Client: A tryptophan stands out on one strand of my target, a DUF4189 domain-containing protein from Hyphomicrobiales. The binder is a nanobody directed at that site.

The target sequence is MGKAMARFGLKRFLFVLGFMVALGSASAQAQGQFGALSLSPEGAWGYSASFATIDIAQDRAVEECRKYGKGCQIVRVFQNVCVAVARNEDSKNVIVNWVSGYNAAERTRRALANCRNDGGTDCRILKEFCTGDAR

The starting nanobody is QVQLQESGGGLVQAGGSLRLSCAASGSIGGIIFDGWYRQAPGKQRELVAAIFSRVTTVYANSVKGRFTISRDNAANTVYLQMNSLKPEDTAVYYCNVWTLLNPSALIAYWGQGTQVTVSS

Modelled complex:
């Protein structure tokens, strides 16, 4: 029964490298407590985590978003927190919510509820990430 | 509930001009982005012009010098002045407005689109 070890290690490294980003990507560098979220009106997005300064975190988030869309802009900076981002997947209007703090289950629940309460339909978790040493 | 309505599209000869308007039906606060996109049949929607943070304008290279985006806050309306139109500008044009509802939430509103057809 080696399933737990392989699943744990592979899952962590694969998701950090951001291969599952359809409209955005992730950058992970050691050190620093700052991360950022960038979004475009076209649905592209990018994020950054664990950078030493806000300016670097923002530049990297925008750079990642710009790989997939135009009009990328910073919507939030995070410091040493975990974040859940929810977005509606089916509507004329794009609704994005993010929740930081709490435990993972609560972050996810709150992000989805906020997306629905703001009028989103078919709200889904877009990304979950942690900045700095937060877990 | 805010709704965006585009108007001003239509058929125009190459070299002509059109002015698109995008009026909001309700109050929009916290605007951080105004944009015009276009989509031709079989192509992806592309950004044409935008105003970031109510100050900085950006244009697609293909329209730079010919198109001008502006906003009238009192009228809750964003405009796209299109001059020197080319057949390649034929598309459905959509307006898009982004607002921050609060520090943790963003809404992007889209209009329904207005057709622009440029004949040679």
């Amino acid at each position: 029964m080696g399933k737990a070890m392989a699943r744990f290690g592979l899952k962590r490294f694969l998701f950090v490298l951001g291969f599952m980003v359809a409209l955005g990507s992730a950058s992970a560098q050691a050190q620093g407590q700052f991360g950022a979220l960038s979004l475009s009106p076209e649905g592209a997005w990018g994020y950054s985590a664990s950078f030493a300064t806000i300016d670097i975190a923002q530049d990297r988030a925008v750079e990642e978003c710009r790989k997939y869309g135009k009009g990328c802009q910073i919507v939030r900076v995070f410091q040493n927190v975990c974040v859940a981002v929810a977005r509606n997947e089916d509507s004329k209007n794009v609704i994005v919510n993010w929740v930081s703090g709490y435990n993972a289950a609560e972050r996810t629940r709150r992000a989805l509820a906020n997306c629905r309460n703001d009028g989103g339909t078919d709200c889904r978790i877009l990304k979950e990430f942690c900045t700095g040493d937060a877990r | 509930q805010v709704q965006l309505q585009e108007s001003g599209g239509g058929l125009v000869q190459a070299g002509g001009s059109l002015r698109l308007s995008c009026a909001a039906s309700g109050s929009i606060g916290g605007i951080i982005f105004d944009g015009w996109y276009r989509q031709a049949p079989g192509k992806q929607r592309e950004l044409v012009a935008a105003i970031f943070s109510r100050v900085t304008t950006v244009y697609a290279n293909s329209v730079k010098g010919r198109f001008t985006i502006s906003r009238d806050n009192a009228a809750n309306t964003v405009y796209l002045q299109m001059n020197s139109l080319k057949p390649e500008d034929t598309a459905v044009y959509y307006c898009n407005v982004w607002t921050l509802l609060n520090p943790s939430a963003l809404i992007a509103y889209w209009g329904q689109g207005t057709q622009v057809t440029v004949s040679s």

How do they meet?

Consultant: Each effect I describe rests on an interface score from a structure prediction model, so structures and outcomes alike are computed, not measured. Numbering runs sequentially along each chain, with no antibody scheme.

That tryptophan is the target's Trp98. The binder's CDR3 lies alongside its strand, with Ser104, Leu106 and Ala108 making backbone hydrogen bonds to the target's Trp98, Val96 and Val94, respectively. Nearby, the target's Pro41 is surrounded by the binder's Phe33, Tyr37, Trp110 and its own Trp98.

Client: The first trial replaces that binder tryptophan: Trp98→Phe. What happens?

Consultant: Predicted affinity is higher, and this becomes the running best. Phenylalanine keeps the CDR3 contacts with the target's Leu39, Ser40 and Pro41, while the binder's Tyr37 and Asn102 gain hydrogen bonds to the target's Lys70 backbone and Asp118. The smaller ring may let its neighbours settle closer.

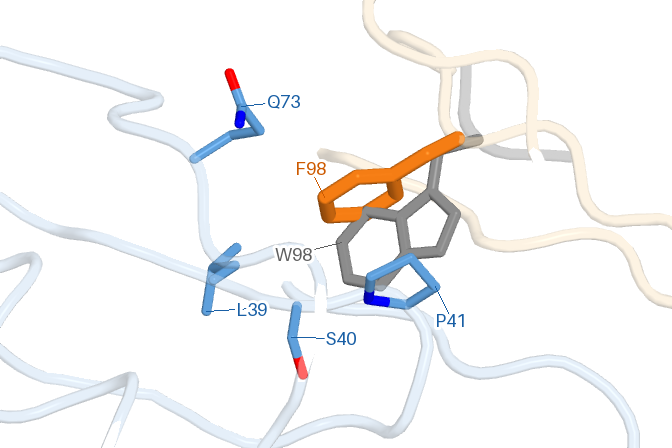
Binder Trp98→Phe beside target Leu39, Ser40, Pro41 and Gln73, with the old side chain gray, the new one orange and target residues blue. Throughout, dashed lines are the polar contacts of just the one model drawn; the description keeps to bonds found in a majority of the models.

Client: What about Ile32→Asn in CDR1?

Consultant: It is inferior by the score, so Ile32 stays. Isoleucine rests against the target's Gln73, whereas asparagine finds no lasting contact. A nonpolar surface seems to suit this spot better than an amide.

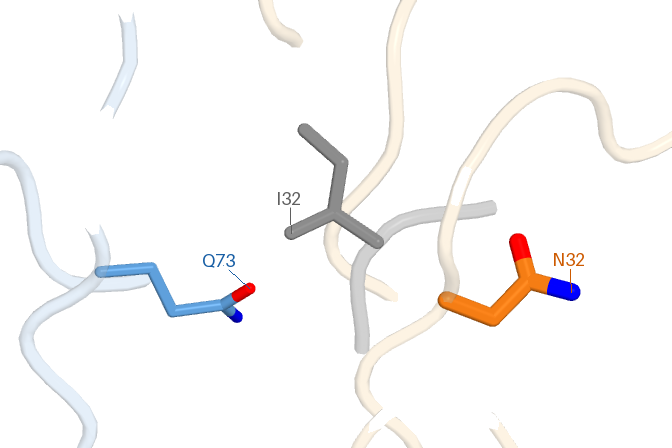
Binder Ile32→Asn near target Gln73.

Client: And Asp34→Glu/Phe52→Ile, in CDR1 and CDR2?

Consultant: The pair is superior by the score, and both replacements carry forward. Neither acid at 34 holds a target contact, and Ile52 only grazes the target's Gln73, where phenylalanine packed. The binder's Phe33 and Phe98 now reach Gln73, perhaps using the freed space, but neither replacement can be credited alone.

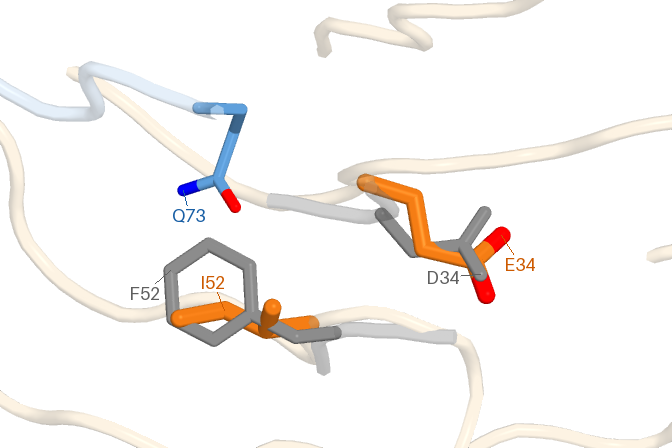
Binder Asp34→Glu/Phe52→Ile with target Gln73.

Client: Back in CDR3, how does Ala105→Val fare?

Consultant: Predicted affinity is far lower. Alanine sits against the target's Asn97. Valine touches both Asn97 and Asp118, but the binder's Leu101 and Asn102 lose their hold on Asp118. The branched side chain probably crowds this corner.

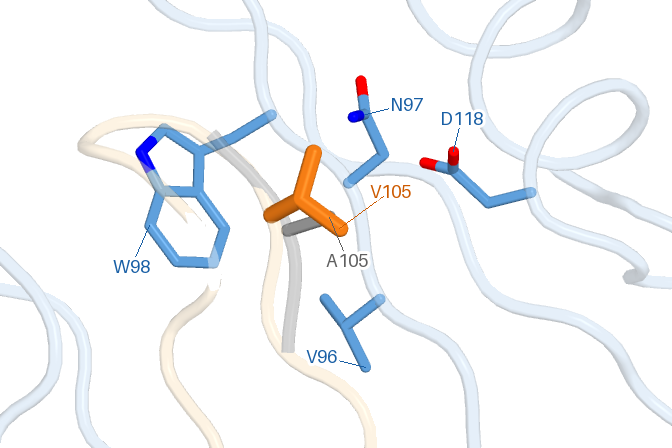
Binder Ala105→Val among target Val96, Asn97, Trp98 and Asp118.

Client: And next door, Ser104→Val?

Consultant: By the score, it is far inferior. Serine pairs its backbone with the target's Trp98; with valine, the nanobody has no reliably predicted placement. Branching may disturb the loop's shape, though there are no dependable contacts to confirm that.

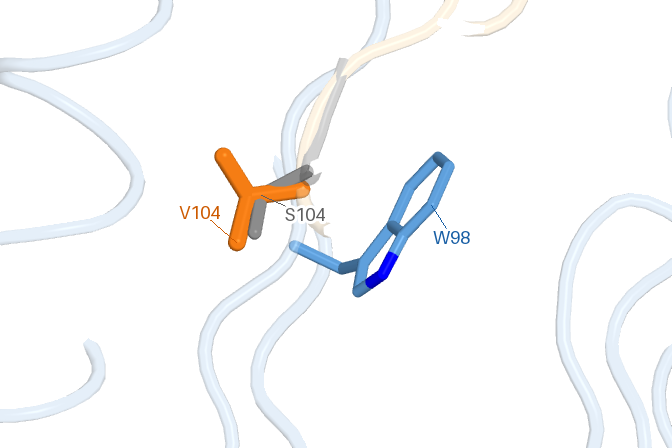
Binder Ser104→Val beside target Trp98.

Client: What does Pro103→Gln do?

Consultant: Predicted affinity is about level, and proline stays. Proline merely brushes the target's Arg76 and Trp98. Glutamine adds a backbone hydrogen bond to Trp98, but contacts with the target's Glu42 and Asp118 disappear elsewhere, so gains and losses may cancel.

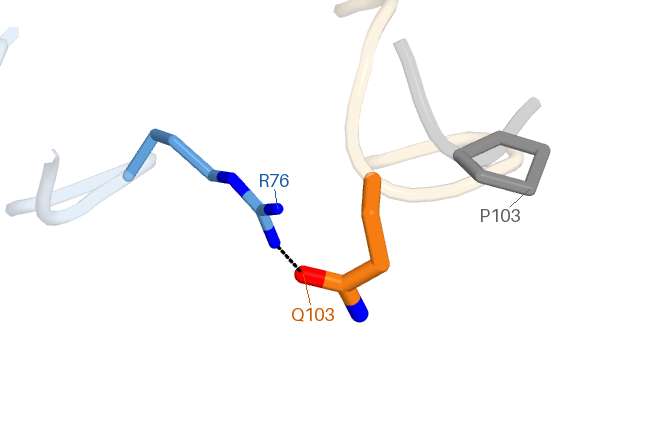
Binder Pro103→Gln near target Arg76.

Client: Another trial at 105 uses Ala105→Ser. How does it compare?

Consultant: It ties with the running best, so alanine remains. Where alanine simply packs, serine hydrogen-bonds to the target's Asn97 and Asp118, while the binder's Asn102 loses its bond to Asp118. Taken with valine, this suggests that small size matters more here than polarity.

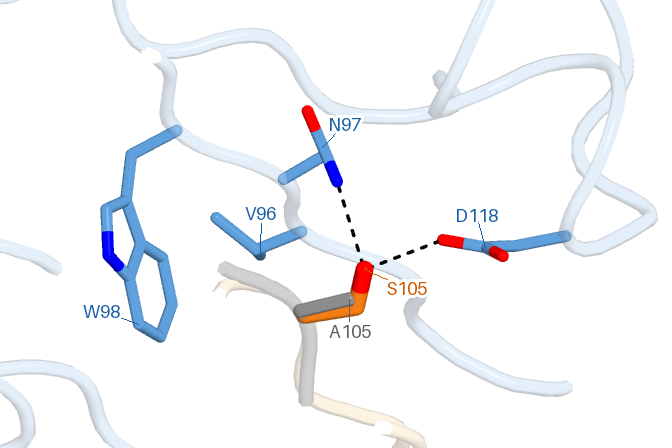
Binder Ala105→Ser among target Val96, Asn97, Trp98 and Asp118.

Client: What comes of Leu100→Phe?

Consultant: Predicted affinity is higher, giving a new running best. Leucine has no stable contact, but phenylalanine reaches the target's Val75 and Trp98. Covering that hydrophobic patch with a broad ring apparently outweighs losing the hydrogen bond from the binder's Asn102 to the target's Asp118.

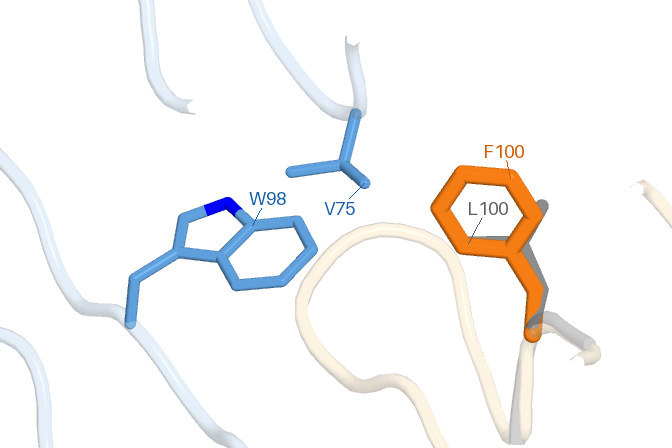
Binder Leu100→Phe beside target Val75 and Trp98.

Client: And Tyr109→Ser, at the end of CDR3?

Consultant: That design is inferior by the score. Both residues only skim the target's Asn93, yet the binder's Phe98 loses the target's Gln73, and its Leu106 loses Leu39. Tyrosine may therefore help indirectly, by supporting the loop.

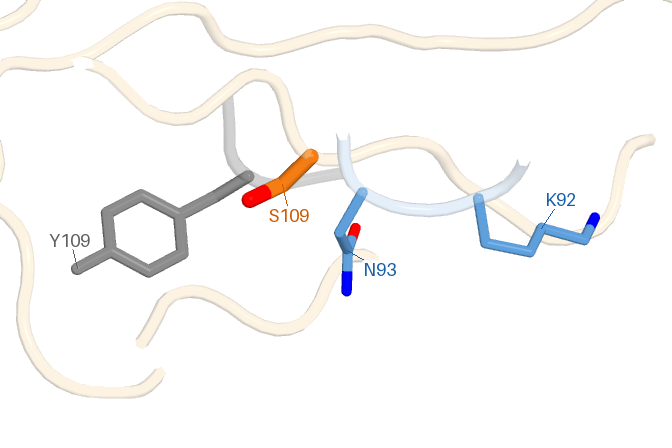
Binder Tyr109→Ser near target Lys92 and Asn93.

Client: How about Phe98→Leu/Asn102→Val?

Consultant: Predicted affinity is much the same, and neither is kept. Leu98 retains the target's Gln73 but gives up Leu39, Ser40 and Pro41, while Val102 loses asparagine's faint touch on Asp118. The contacts don't explain the tie, and one replacement could be masking the other.

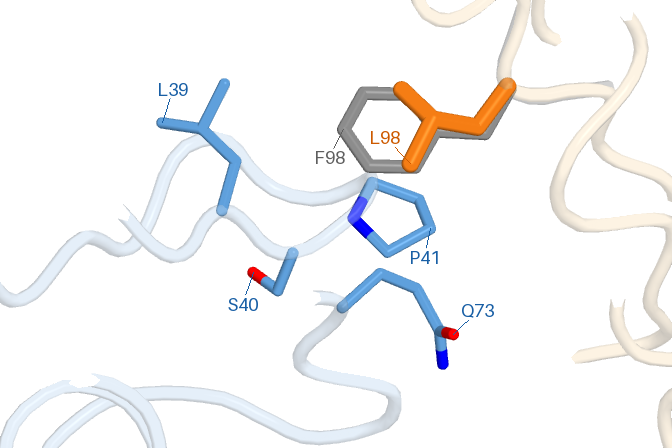
Binder Phe98→Leu with target Leu39, Ser40, Pro41 and Gln73.

Client: And Phe98→Trp/Phe100→Val?

Consultant: Together they are far inferior by the score. The restored tryptophan keeps the target's Leu39, Ser40 and Pro41 but misses Gln73, and Val100 no longer holds the target's Val75 and Trp98. Both phenylalanines were favorable when introduced singly, so both losses plausibly contribute.

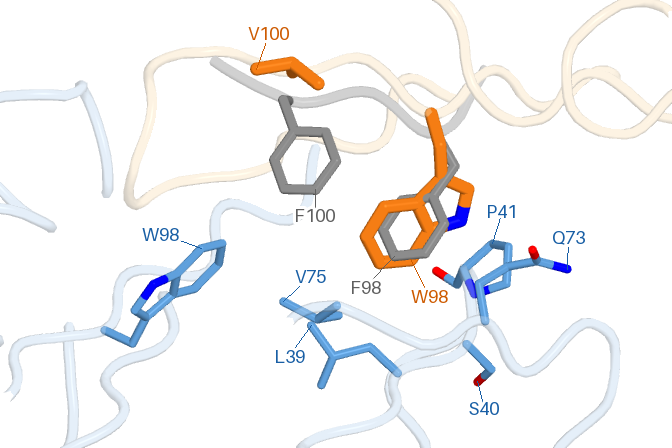
Binder Phe98→Trp/Phe100→Val with target Leu39, Ser40, Pro41, Gln73, Val75 and Trp98.

Client: What happens with Phe100→Tyr?

Consultant: The score hardly separates them, so phenylalanine stays. Tyrosine still lies against the target's Trp98 and trades packing on Val75 for a hydrogen bond to its backbone. The shared aromatic ring seems to be what counts.

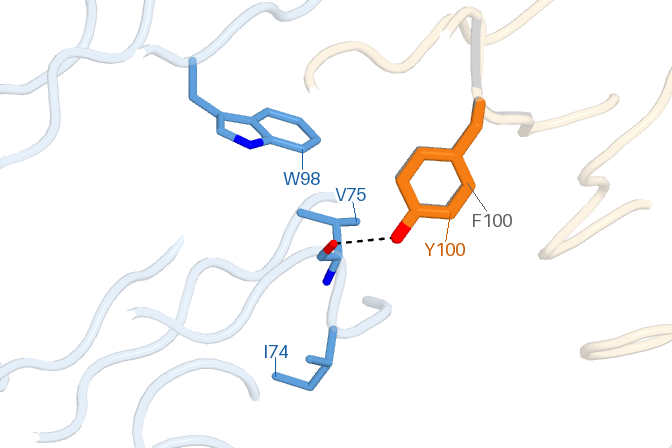
Binder Phe100→Tyr beside target Ile74, Val75 and Trp98.

Client: And Tyr109→Asp?

Consultant: Predicted affinity is lower. Aspartate, like tyrosine, makes only glancing contact with the target's Asn93, but the binder's Phe98, Ile107 and Trp110 each lose a contact. Since neutral serine also does worse, the missing ring is a likelier cause than the charge.

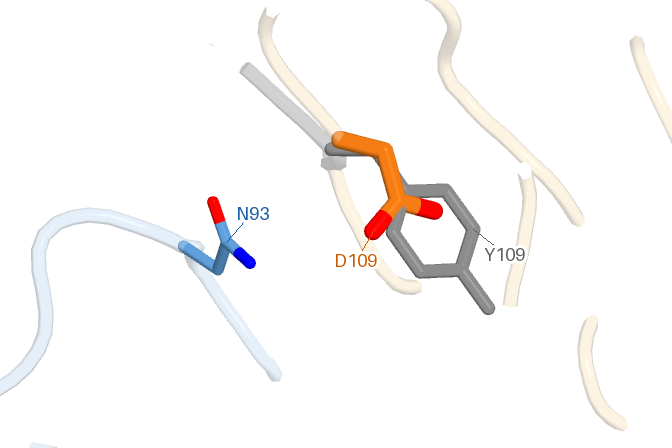
Binder Tyr109→Asp near target Asn93.

Client: How does Phe98→Val do on its own?

Consultant: It is inferior to the running best by the score. Of the target's Leu39, Ser40, Pro41 and Gln73, valine keeps only Pro41. It is probably too short for a space that phenylalanine spans.

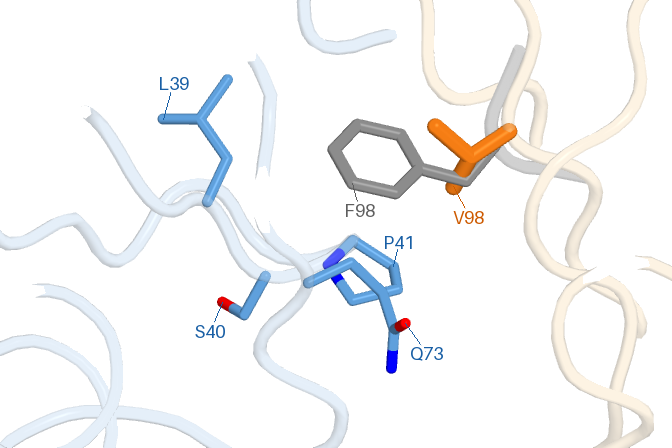
Binder Phe98→Val with target Leu39, Ser40, Pro41 and Gln73.

Client: What about Leu106→Thr?

Consultant: Predicted affinity is higher, and threonine joins the running best. It keeps leucine's packing on the target's Leu39, Val75 and Trp98, and the backbone bond with Val96, while the binder's Ile52 gains contact with the target's Gln73. Those nearly identical contacts explain little, though threonine's preference for extended strands may help.

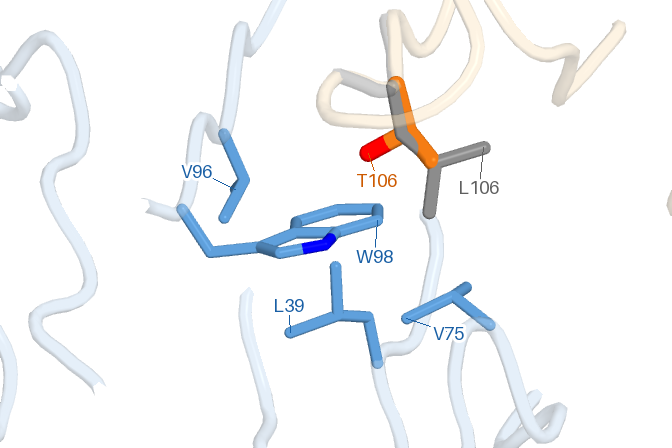
Binder Leu106→Thr among target Leu39, Val75, Val96 and Trp98.

Client: And Ile107→Lys?

Consultant: It is on a par by the score, and isoleucine stays. Lysine still packs against the target's Ile95, presumably through its hydrocarbon stem. It loses the target's Asn93, as does the backbone of the binder's Trp110, at no evident cost.

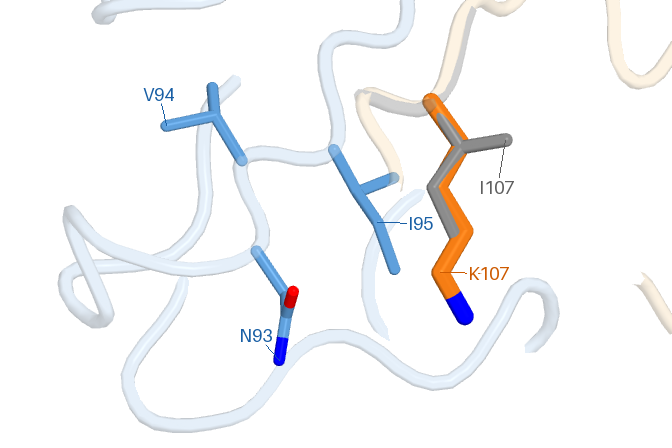
Binder Ile107→Lys beside target Asn93, Val94 and Ile95.

Client: Which design is best overall?

Consultant: The one carrying Asp34→Glu/Phe52→Ile/Trp98→Phe/Leu100→Phe/Leu106→Thr. Its predicted affinity is far higher than the starting nanobody's, and its interface is modelled with confidence.

Its sequence is QVQLQESGGGLVQAGGSLRLSCAASGSIGGIIFEGWYRQAPGKQRELVAAIISRVTTVYANSVKGRFTISRDNAANTVYLQMNSLKPEDTAVYYCNVFTFLNPSATIAYWGQGTQVTVSS

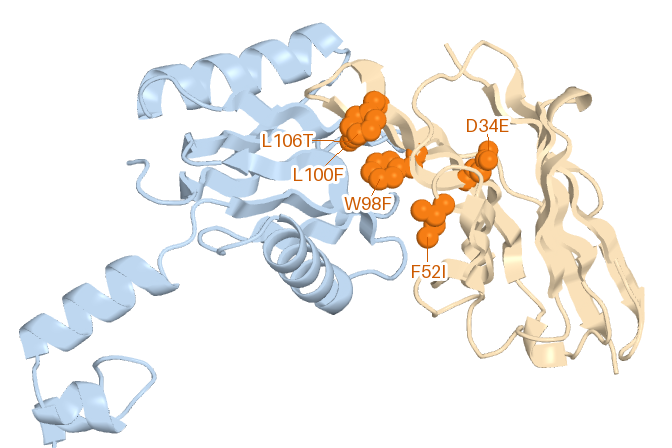
The whole final complex, with the target pale blue, the binder pale orange and the side chains that differ from the start as orange spheres.

Client: So what does this target want from a binder?

Consultant: The predictions favor a CDR3 that pairs with the target's strand, using the backbone at binder positions 104, 106 and 108 against the target's Trp98, Val96 and Val94. The target's Val75 and Trp98 are best covered by an aromatic ring at 100, either phenylalanine or tyrosine, with threonine preferred to leucine at 106.

Around the target's Leu39 and Pro41, they favor phenylalanine at binder position 98 over bulkier tryptophan or shorter valine; leucine remains uncertain. The binder's Phe33, Tyr37 and Trp110 complete the packing around Pro41, while Ile32 and Ile52 meet the target's Gln73.

They also favor keeping serine at 104, a small residue at 105 and tyrosine at 109, whereas 103 and 107 tolerate the polar replacements tried. The things to avoid are valine at 104 or 105, asparagine at 32, and giving up the ring at 100 or 109.